# Nanobody Design Against a DUF6957 Family Protein

The target is a DUF6957 family protein from Moritella.

Target sequence: MITEIKDWYIVDVYKDKLFEERIGKVLWGIVIHDEQGRFKTGDYVCTSRLLKISPEKREAYTRTGSSYLLHGSGERVGIAHDDLAIISMGVSPSELDCIKNGFD

Starting nanobody, numbered sequentially rather than by an antibody scheme: QVQLQESGGGLVQAGGSLRLSCAASGYTDKNIILGWYRQAPGKEREFVAAIKTKGGTSYADSVKGRFTISRDNAKNTVYLQMNSLKPEDTAVYYCAALSLVGSISMYWGQGTQVTVSS

Backbone model:
Amino acid sequence: MITEIKDWYIVDVYKDKLFEERIGKVLWGIVIHDEQGRFKTGDYVCTSRLLKISPEKREAYTRTGSSYLLHGSGERVGIAHDDLAIISMGVSPSELDCIKNGFD
Amino acid sequence: QVQLQESGGGLVQAGGSLRLSCAASGYTDKNIILGWYRQAPGKEREFVAAIKTKGGTSYADSVKGRFTISRDNAKNTVYLQMNSLKPEDTAVYYCAALSLVGSISMYWGQGTQVTVSS
Repeated sequence: MITEIKDWYIVDVYKDKLFEERIGKVLWGIVIHDEQGRFKTGDYVCTSRLLKISPEKREAYTRTGSSYLLHGSGERVGIAHDDLAIISMGVSPSELDCIKNGFD
Repeated sequence: QVQLQESGGGLVQAGGSLRLSCAASGYTDKNIILGWYRQAPGKEREFVAAIKTKGGTSYADSVKGRFTISRDNAKNTVYLQMNSLKPEDTAVYYCAALSLVGSISMYWGQGTQVTVSS
């Protein structure tokens, strides 16, 4: 099962806000195509914990057996474990960063 | 104060269907994100699905194609239609709400038990 995404983030998940101990990685991105047709183009996905990711080969695999193809450029970001639920609910890593920095 | 009330859980045979509902109240964020998590005995709470006010949705890999999240903004109610249920879907299902106004706040319901027998 393959899902193609763009505007993607490799998200390093840290144990806490000290960012000293990485406990896993997930992938966040915008769906271009899904083999099973379950996502609309433009929907987001936040994956389960990654088993393997190779930006050079443009592929990633989750521990649950899902495969992802990475289109275009992406970013790598870090979050604390408590923030994982937030991005799972559809807040992009850049949106989260903007919200945490606040606005006047 | 934000309140989330789940309903619709129960016992169902494998291959069956259930529809969960969650009534949400007590929040001022018009763009509150609503969703579902679940927790099986001895496991961490895991994401199931979420829906934004404007209808954007996402699903966990394990439920894609079987579960459908929907939302009635007039009633402030979120639904989870669960089809093709498997014994591994057995869990307590929690309604969740995420507000981004002011500070980032996550709210949880009390949960409703879903049991899928073979």

Nothing here was measured in the laboratory: all structures and effects on binding are a model's predictions.

## The surface around the target's Met89

The first mutant, L34R, comes out far behind the starting design in the prediction. The binder's Leu34, in CDR1, only grazes the target's Met89, and with arginine there the model cannot place the binder reliably. This position usually faces a nanobody's core, so burying a charge may disturb the fold.

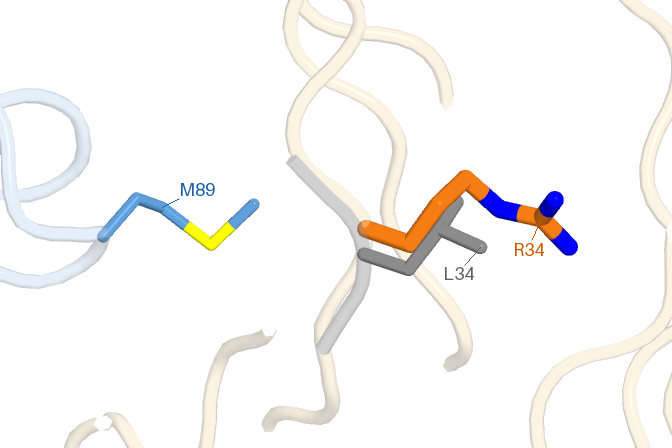
L34R near the target's Met89, with the old side chain gray, the new one orange and target residues blue. Only one of the repeated predictions is pictured each time, with dashes for its possible hydrogen bonds; the discussion ignores those that don't recur across predictions.

Pairing L34F with K52W leaves the design behind in the prediction. The binder's Lys52, in CDR2, rests against the target's Gly90 and hydrogen-bonds to its backbone. The mutant's placement is uncertain. Either aromatic ring could be too bulky, but their effects cannot be separated.

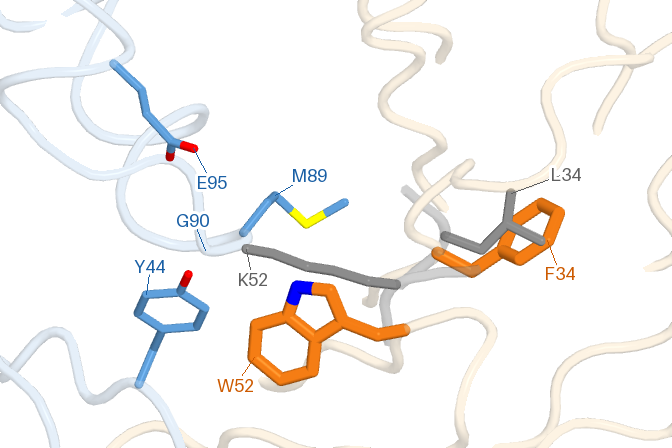
K52W and L34F, with the target's Tyr44, Met89, Gly90 and Glu95.

With L34G and I104T, the prediction puts the mutant far behind. The binder's Ile104, in CDR3, lies against the target's Ile86, Ile99 and Lys100. Threonine offers this largely nonpolar patch less hydrocarbon, while glycine could leave a cavity in the binder. No dependable complex emerges to show which matters more.

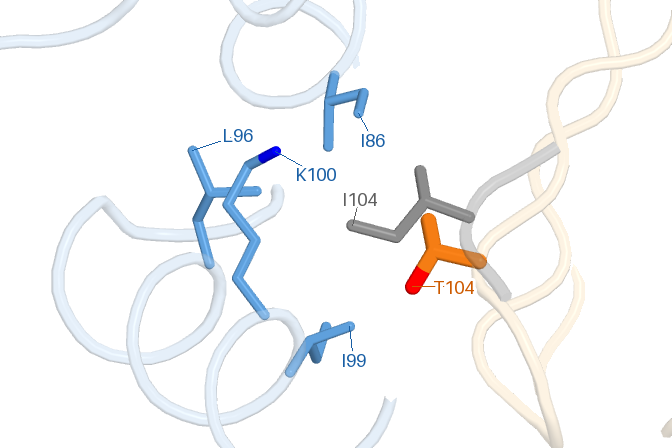
I104T beside the target's Ile86, Leu96, Ile99 and Lys100.

L34W together with S58F also falls far behind in the prediction. The binder's Ser58 touches the target's Tyr44 and hydrogen-bonds to its backbone, whereas the mutant has no reliable placement. Both changes add bulk, and crowding at either site is plausible.

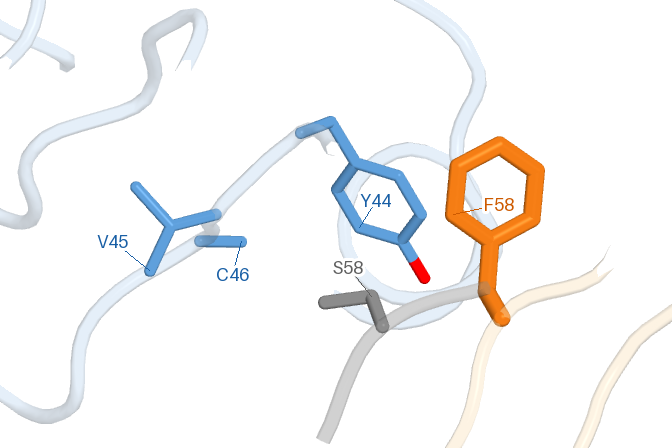
S58F beside the target's Tyr44, Val45 and Cys46.

The CDR3 mutant carrying A96S and L98P comes out far behind in the prediction. The binder's Ala96 just reaches the target's Met89, and its Leu98 nestles against the target's Ile86 and Met89. Serine adds polarity, while proline shortens the reach and constrains the backbone. Either might explain why the model cannot settle on a complex.

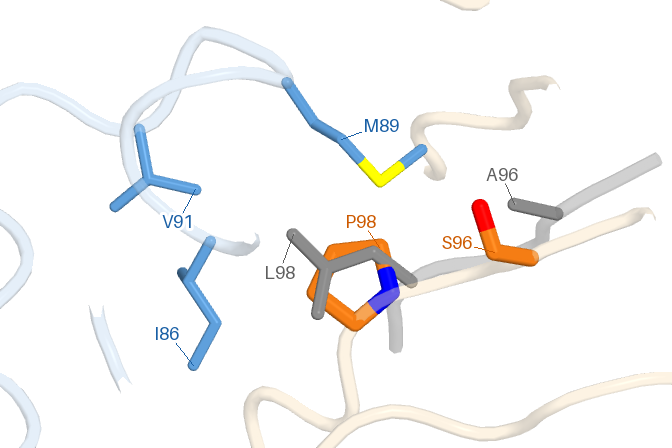
L98P and A96S, with the target's Ile86, Met89 and Val91.

On its own, G35P drops the design far behind in the prediction. The binder's Gly35 makes only slight contact with the target's Met89, yet the proline mutant cannot be positioned with confidence. Proline lacks a backbone NH and may disrupt the strand supporting this surface.

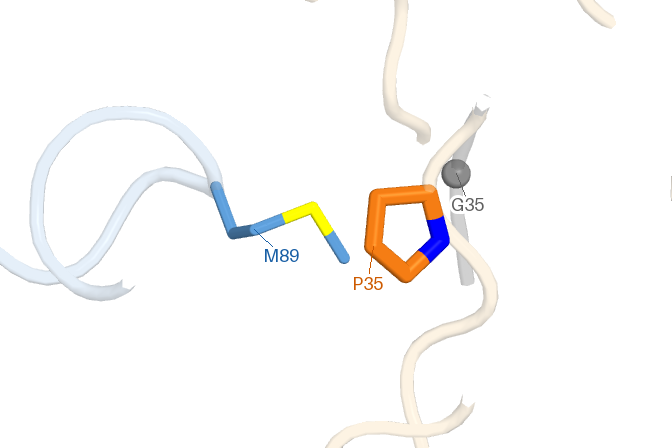
G35P laid onto the earlier design's pose, near the target's Met89.

The prediction places K52L far behind as well, with no trustworthy complex. Leucine keeps some of lysine's hydrocarbon but cannot donate a side-chain hydrogen bond to the target's Gly90. That bond, or the reach of a slender side chain, probably matters, which also fits the tryptophan mutant.

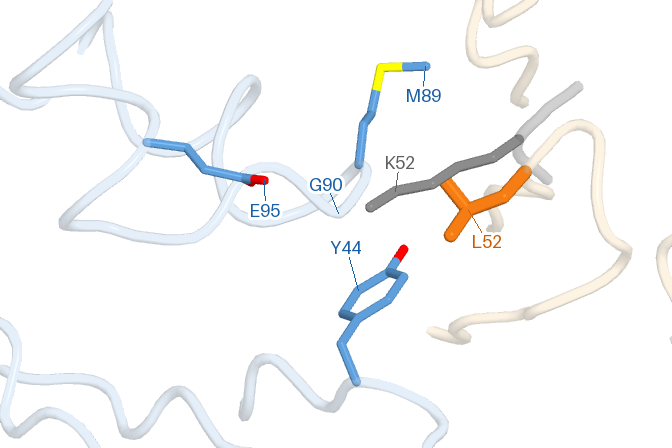
K52L among the target's Tyr44, Met89, Gly90 and Glu95.

Combining I33W, S58V and I104N gives a mutant far behind in the prediction, again of uncertain placement. Tryptophan enlarges the binder's Ile33, which sits against the target's Met89. Valine removes the hydroxyl near the target's Tyr44, and asparagine brings a polar amide to the target's Ile86 and Ile99. No single change can be blamed, and the starting sequence remains the working design.

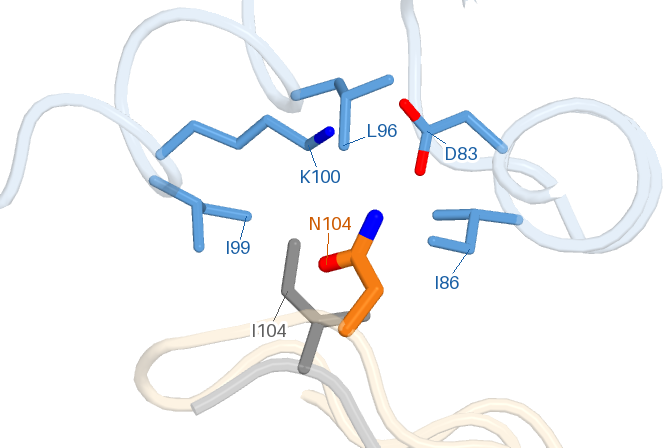
I104N laid onto the earlier design's pose, with the target's Asp83, Ile86, Leu96, Ile99 and Lys100.

## CDR2 and the target's Asp43 strand

The CDR2 changes K54D, G56A and T57R together come out far ahead in the prediction. The binder's Thr57 only brushes the target's Asp43 and Tyr44. Arg57 instead forms a salt bridge and a backbone hydrogen bond with Asp43, and its main chain bonds to that of Tyr44, although its charge lies near the target's Lys40.

The binder's Ala56 now lightly touches the target's Gly42, Asp43 and Tyr44, while position 54 has no lasting contact before or after. Elsewhere, the binder's Lys64 gains a hydrogen bond to the target's Ser66, and its Met106 meets the target's Met89. Arg57 is the likeliest contributor, but it is not tested alone. All three changes enter the working design.

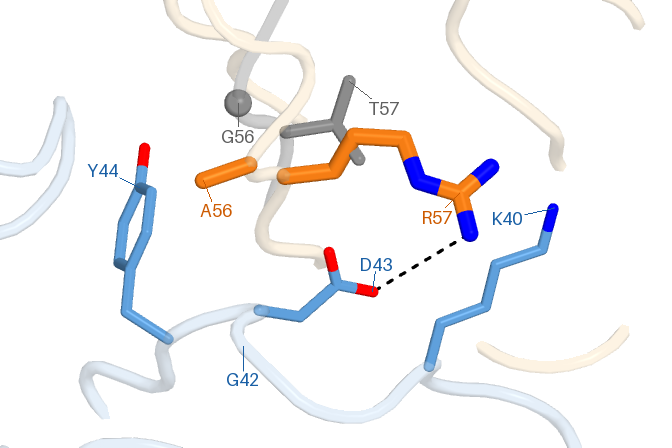
T57R and G56A, with the target's Lys40, Gly42, Asp43 and Tyr44.

Reversing that charge with R57D sends the mutant far behind the working design in the prediction. The binder's Asp57 gains a salt bridge to the target's Lys40 and keeps the backbone hydrogen bond to the target's Asp43, but now faces Asp43 with a like charge. The main-chain bond to the target's Tyr44 disappears, as does the link from the binder's Lys64 to the target's Ser66. Complementing Asp43 appears to matter more than complementing Lys40.

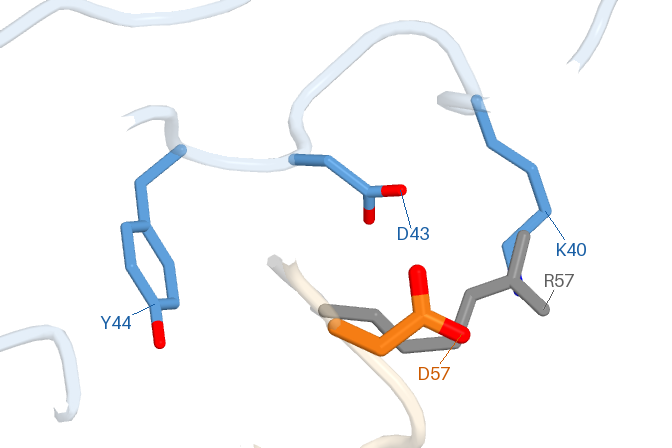
R57D beside the target's Lys40, Asp43 and Tyr44.

## CDR3 and CDR2 across the interface

A96F comes out far behind in the prediction. In the working design, the binder's Ala96 sits snugly against the target's Met89, and with phenylalanine the model finds no convincing arrangement. A nonpolar ring suits methionine chemically, but there is probably no room for one here.

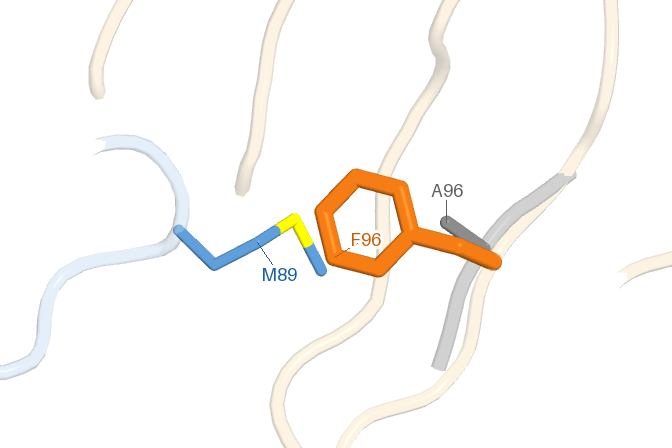
A96F laid onto the earlier design's pose, beside the target's Met89.

S58G with G102R moves ahead in the prediction. The binder's Gly58 gives up serine's hydrogen bond and only skims the target's Tyr44, while position 102 in CDR3 has no persistent target contact as either residue. The contacts do not explain the gain, and neither change can be credited alone. Both join the working design.

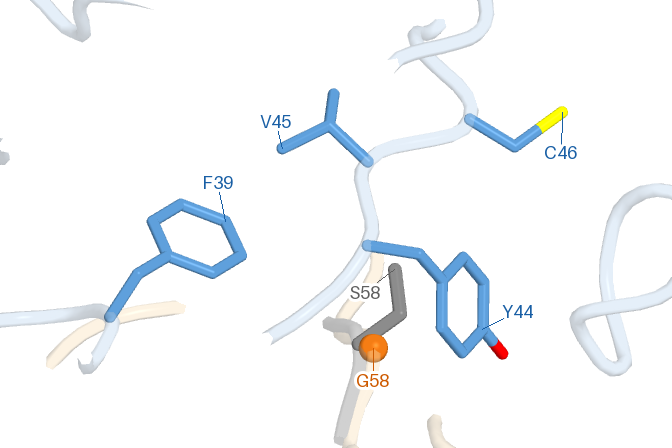
S58G with the target's Phe39, Tyr44, Val45 and Cys46.

For L98Q, the prediction is far behind the working design. The binder's Leu98 lies against the target's Ile86 and Met89, whereas Gln98 hydrogen-bonds to the target's Glu95 in a different binding arrangement. The new bond apparently cannot compensate for the lost hydrophobic fit.

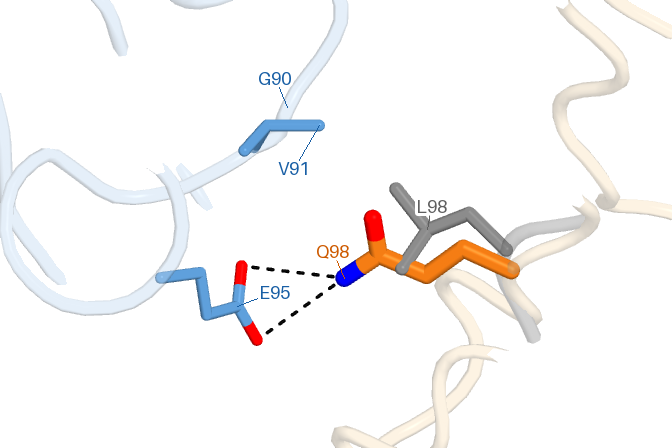
L98Q with the old binder laid onto the new pose, showing the target's Gly90, Val91 and Glu95.

The mutant with K52P, G58F and L98F trails far behind in the prediction and cannot be docked with confidence. Proline removes the amine that bonds to the target's Gly90, while the rings add bulk near the target's Tyr44 and near its Ile86 and Met89. Any of these could contribute, so this does not show whether the binder's position 98 tolerates phenylalanine alone.

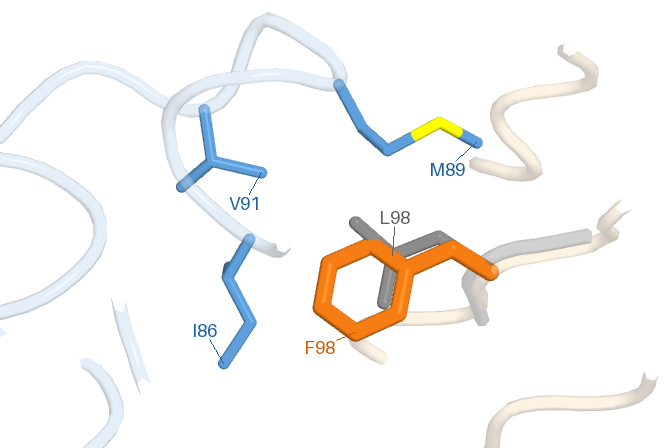
L98F laid onto the earlier design's pose, with the target's Ile86, Met89 and Val91.

## The edge near the target's Phe39

Y59F comes out ahead in the prediction and is kept in the working design. The binder's residue 59, in CDR2, leans on the target's Phe39 both before and after. Only a hydroxyl is removed, so a purely nonpolar ring may suit this neighbor better, though the contacts themselves show no difference.

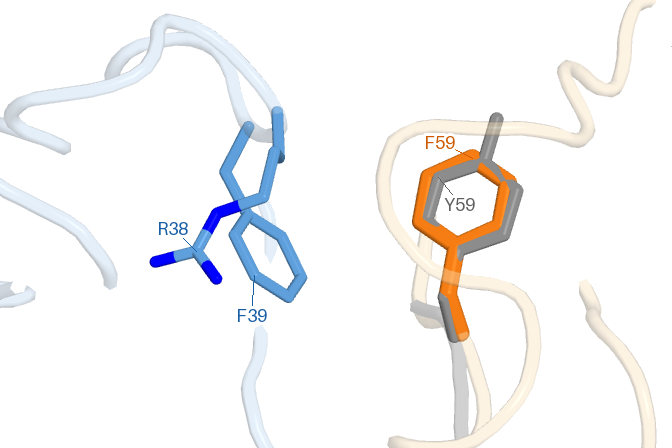
Y59F beside the target's Arg38 and Phe39.

Together, G55R, A56V and F59H finish far behind in the prediction. The binder's Arg55 only grazes the target's Asp43, as glycine does, and its Val56 makes only light contact with the target's Gly42, Asp43 and Tyr44. Its His59 keeps little of the contact with the target's Phe39. The binder's Arg57 also loses its close packing against Asp43, and its Asp61 loses both packing and a hydrogen bond with the target's Thr64. This edge seems to loosen, though no one change is isolated.

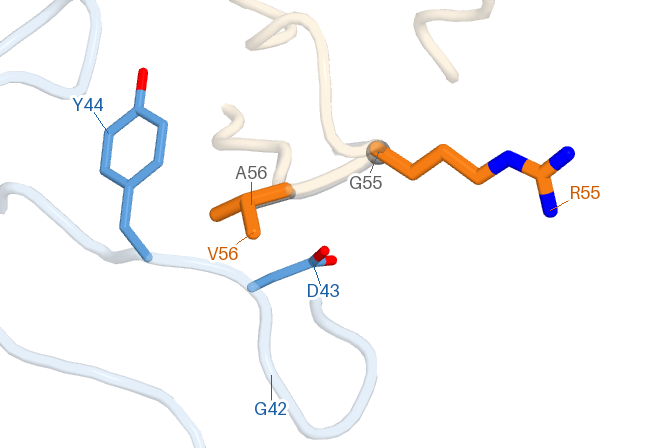
A56V and G55R, with the target's Gly42, Asp43 and Tyr44.

## The whole interface

The best design carries K54D, G56A, T57R, S58G, Y59F and G102R. It comes out far ahead of the start in the prediction, with a confidently modelled interface.

Final sequence: QVQLQESGGGLVQAGGSLRLSCAASGYTDKNIILGWYRQAPGKEREFVAAIKTDGARGFADSVKGRFTISRDNAKNTVYLQMNSLKPEDTAVYYCAALSLVRSISMYWGQGTQVTVSS

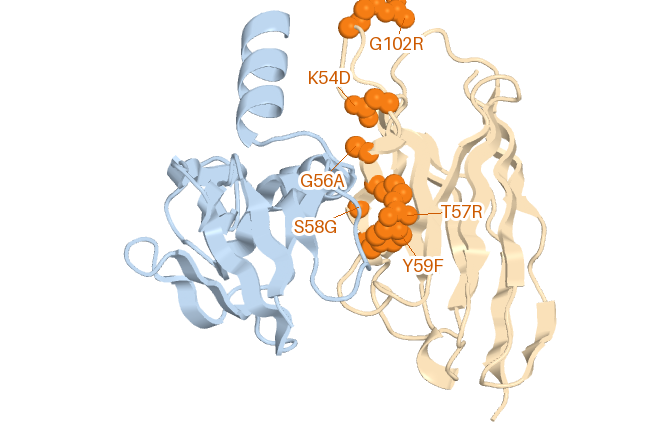
The final complex, with the target pale blue, the binder pale orange and side chains that differ from the start as orange spheres.

The predictions favor a close, nonpolar fit around the target's Met89, supplied by the binder's Ile33, Tyr37, Phe47, Ala50, Leu98 and Met106. The binder's Leu98, Leu100 and Ile104 extend this cover over the target's Ile86, Val91 and Ile99. Hydrogen bonds from the binder's Tyr37 and Lys52 reach the target's backbone at Ala85 and Gly90.

Along the neighboring edge, the predictions favor arginine at binder position 57 for the target's Asp43, and phenylalanine at 59 for the target's Phe39. The binder's Asp61 bonds to the target's Ser48 and Thr64, and its Lys64 to the target's Ser66 and Tyr68. Small residues at binder positions 56 and 58 fit the best design, although neither is tested alone.

In the binder, the predictions argue against a negative charge at 57, a polar residue at 98, a bulky ring at 96, proline at 35 and leucine in place of Lys52. Every mutant that replaces Leu34 also falls behind, suggesting that a residue can matter to predicted binding while scarcely touching the target.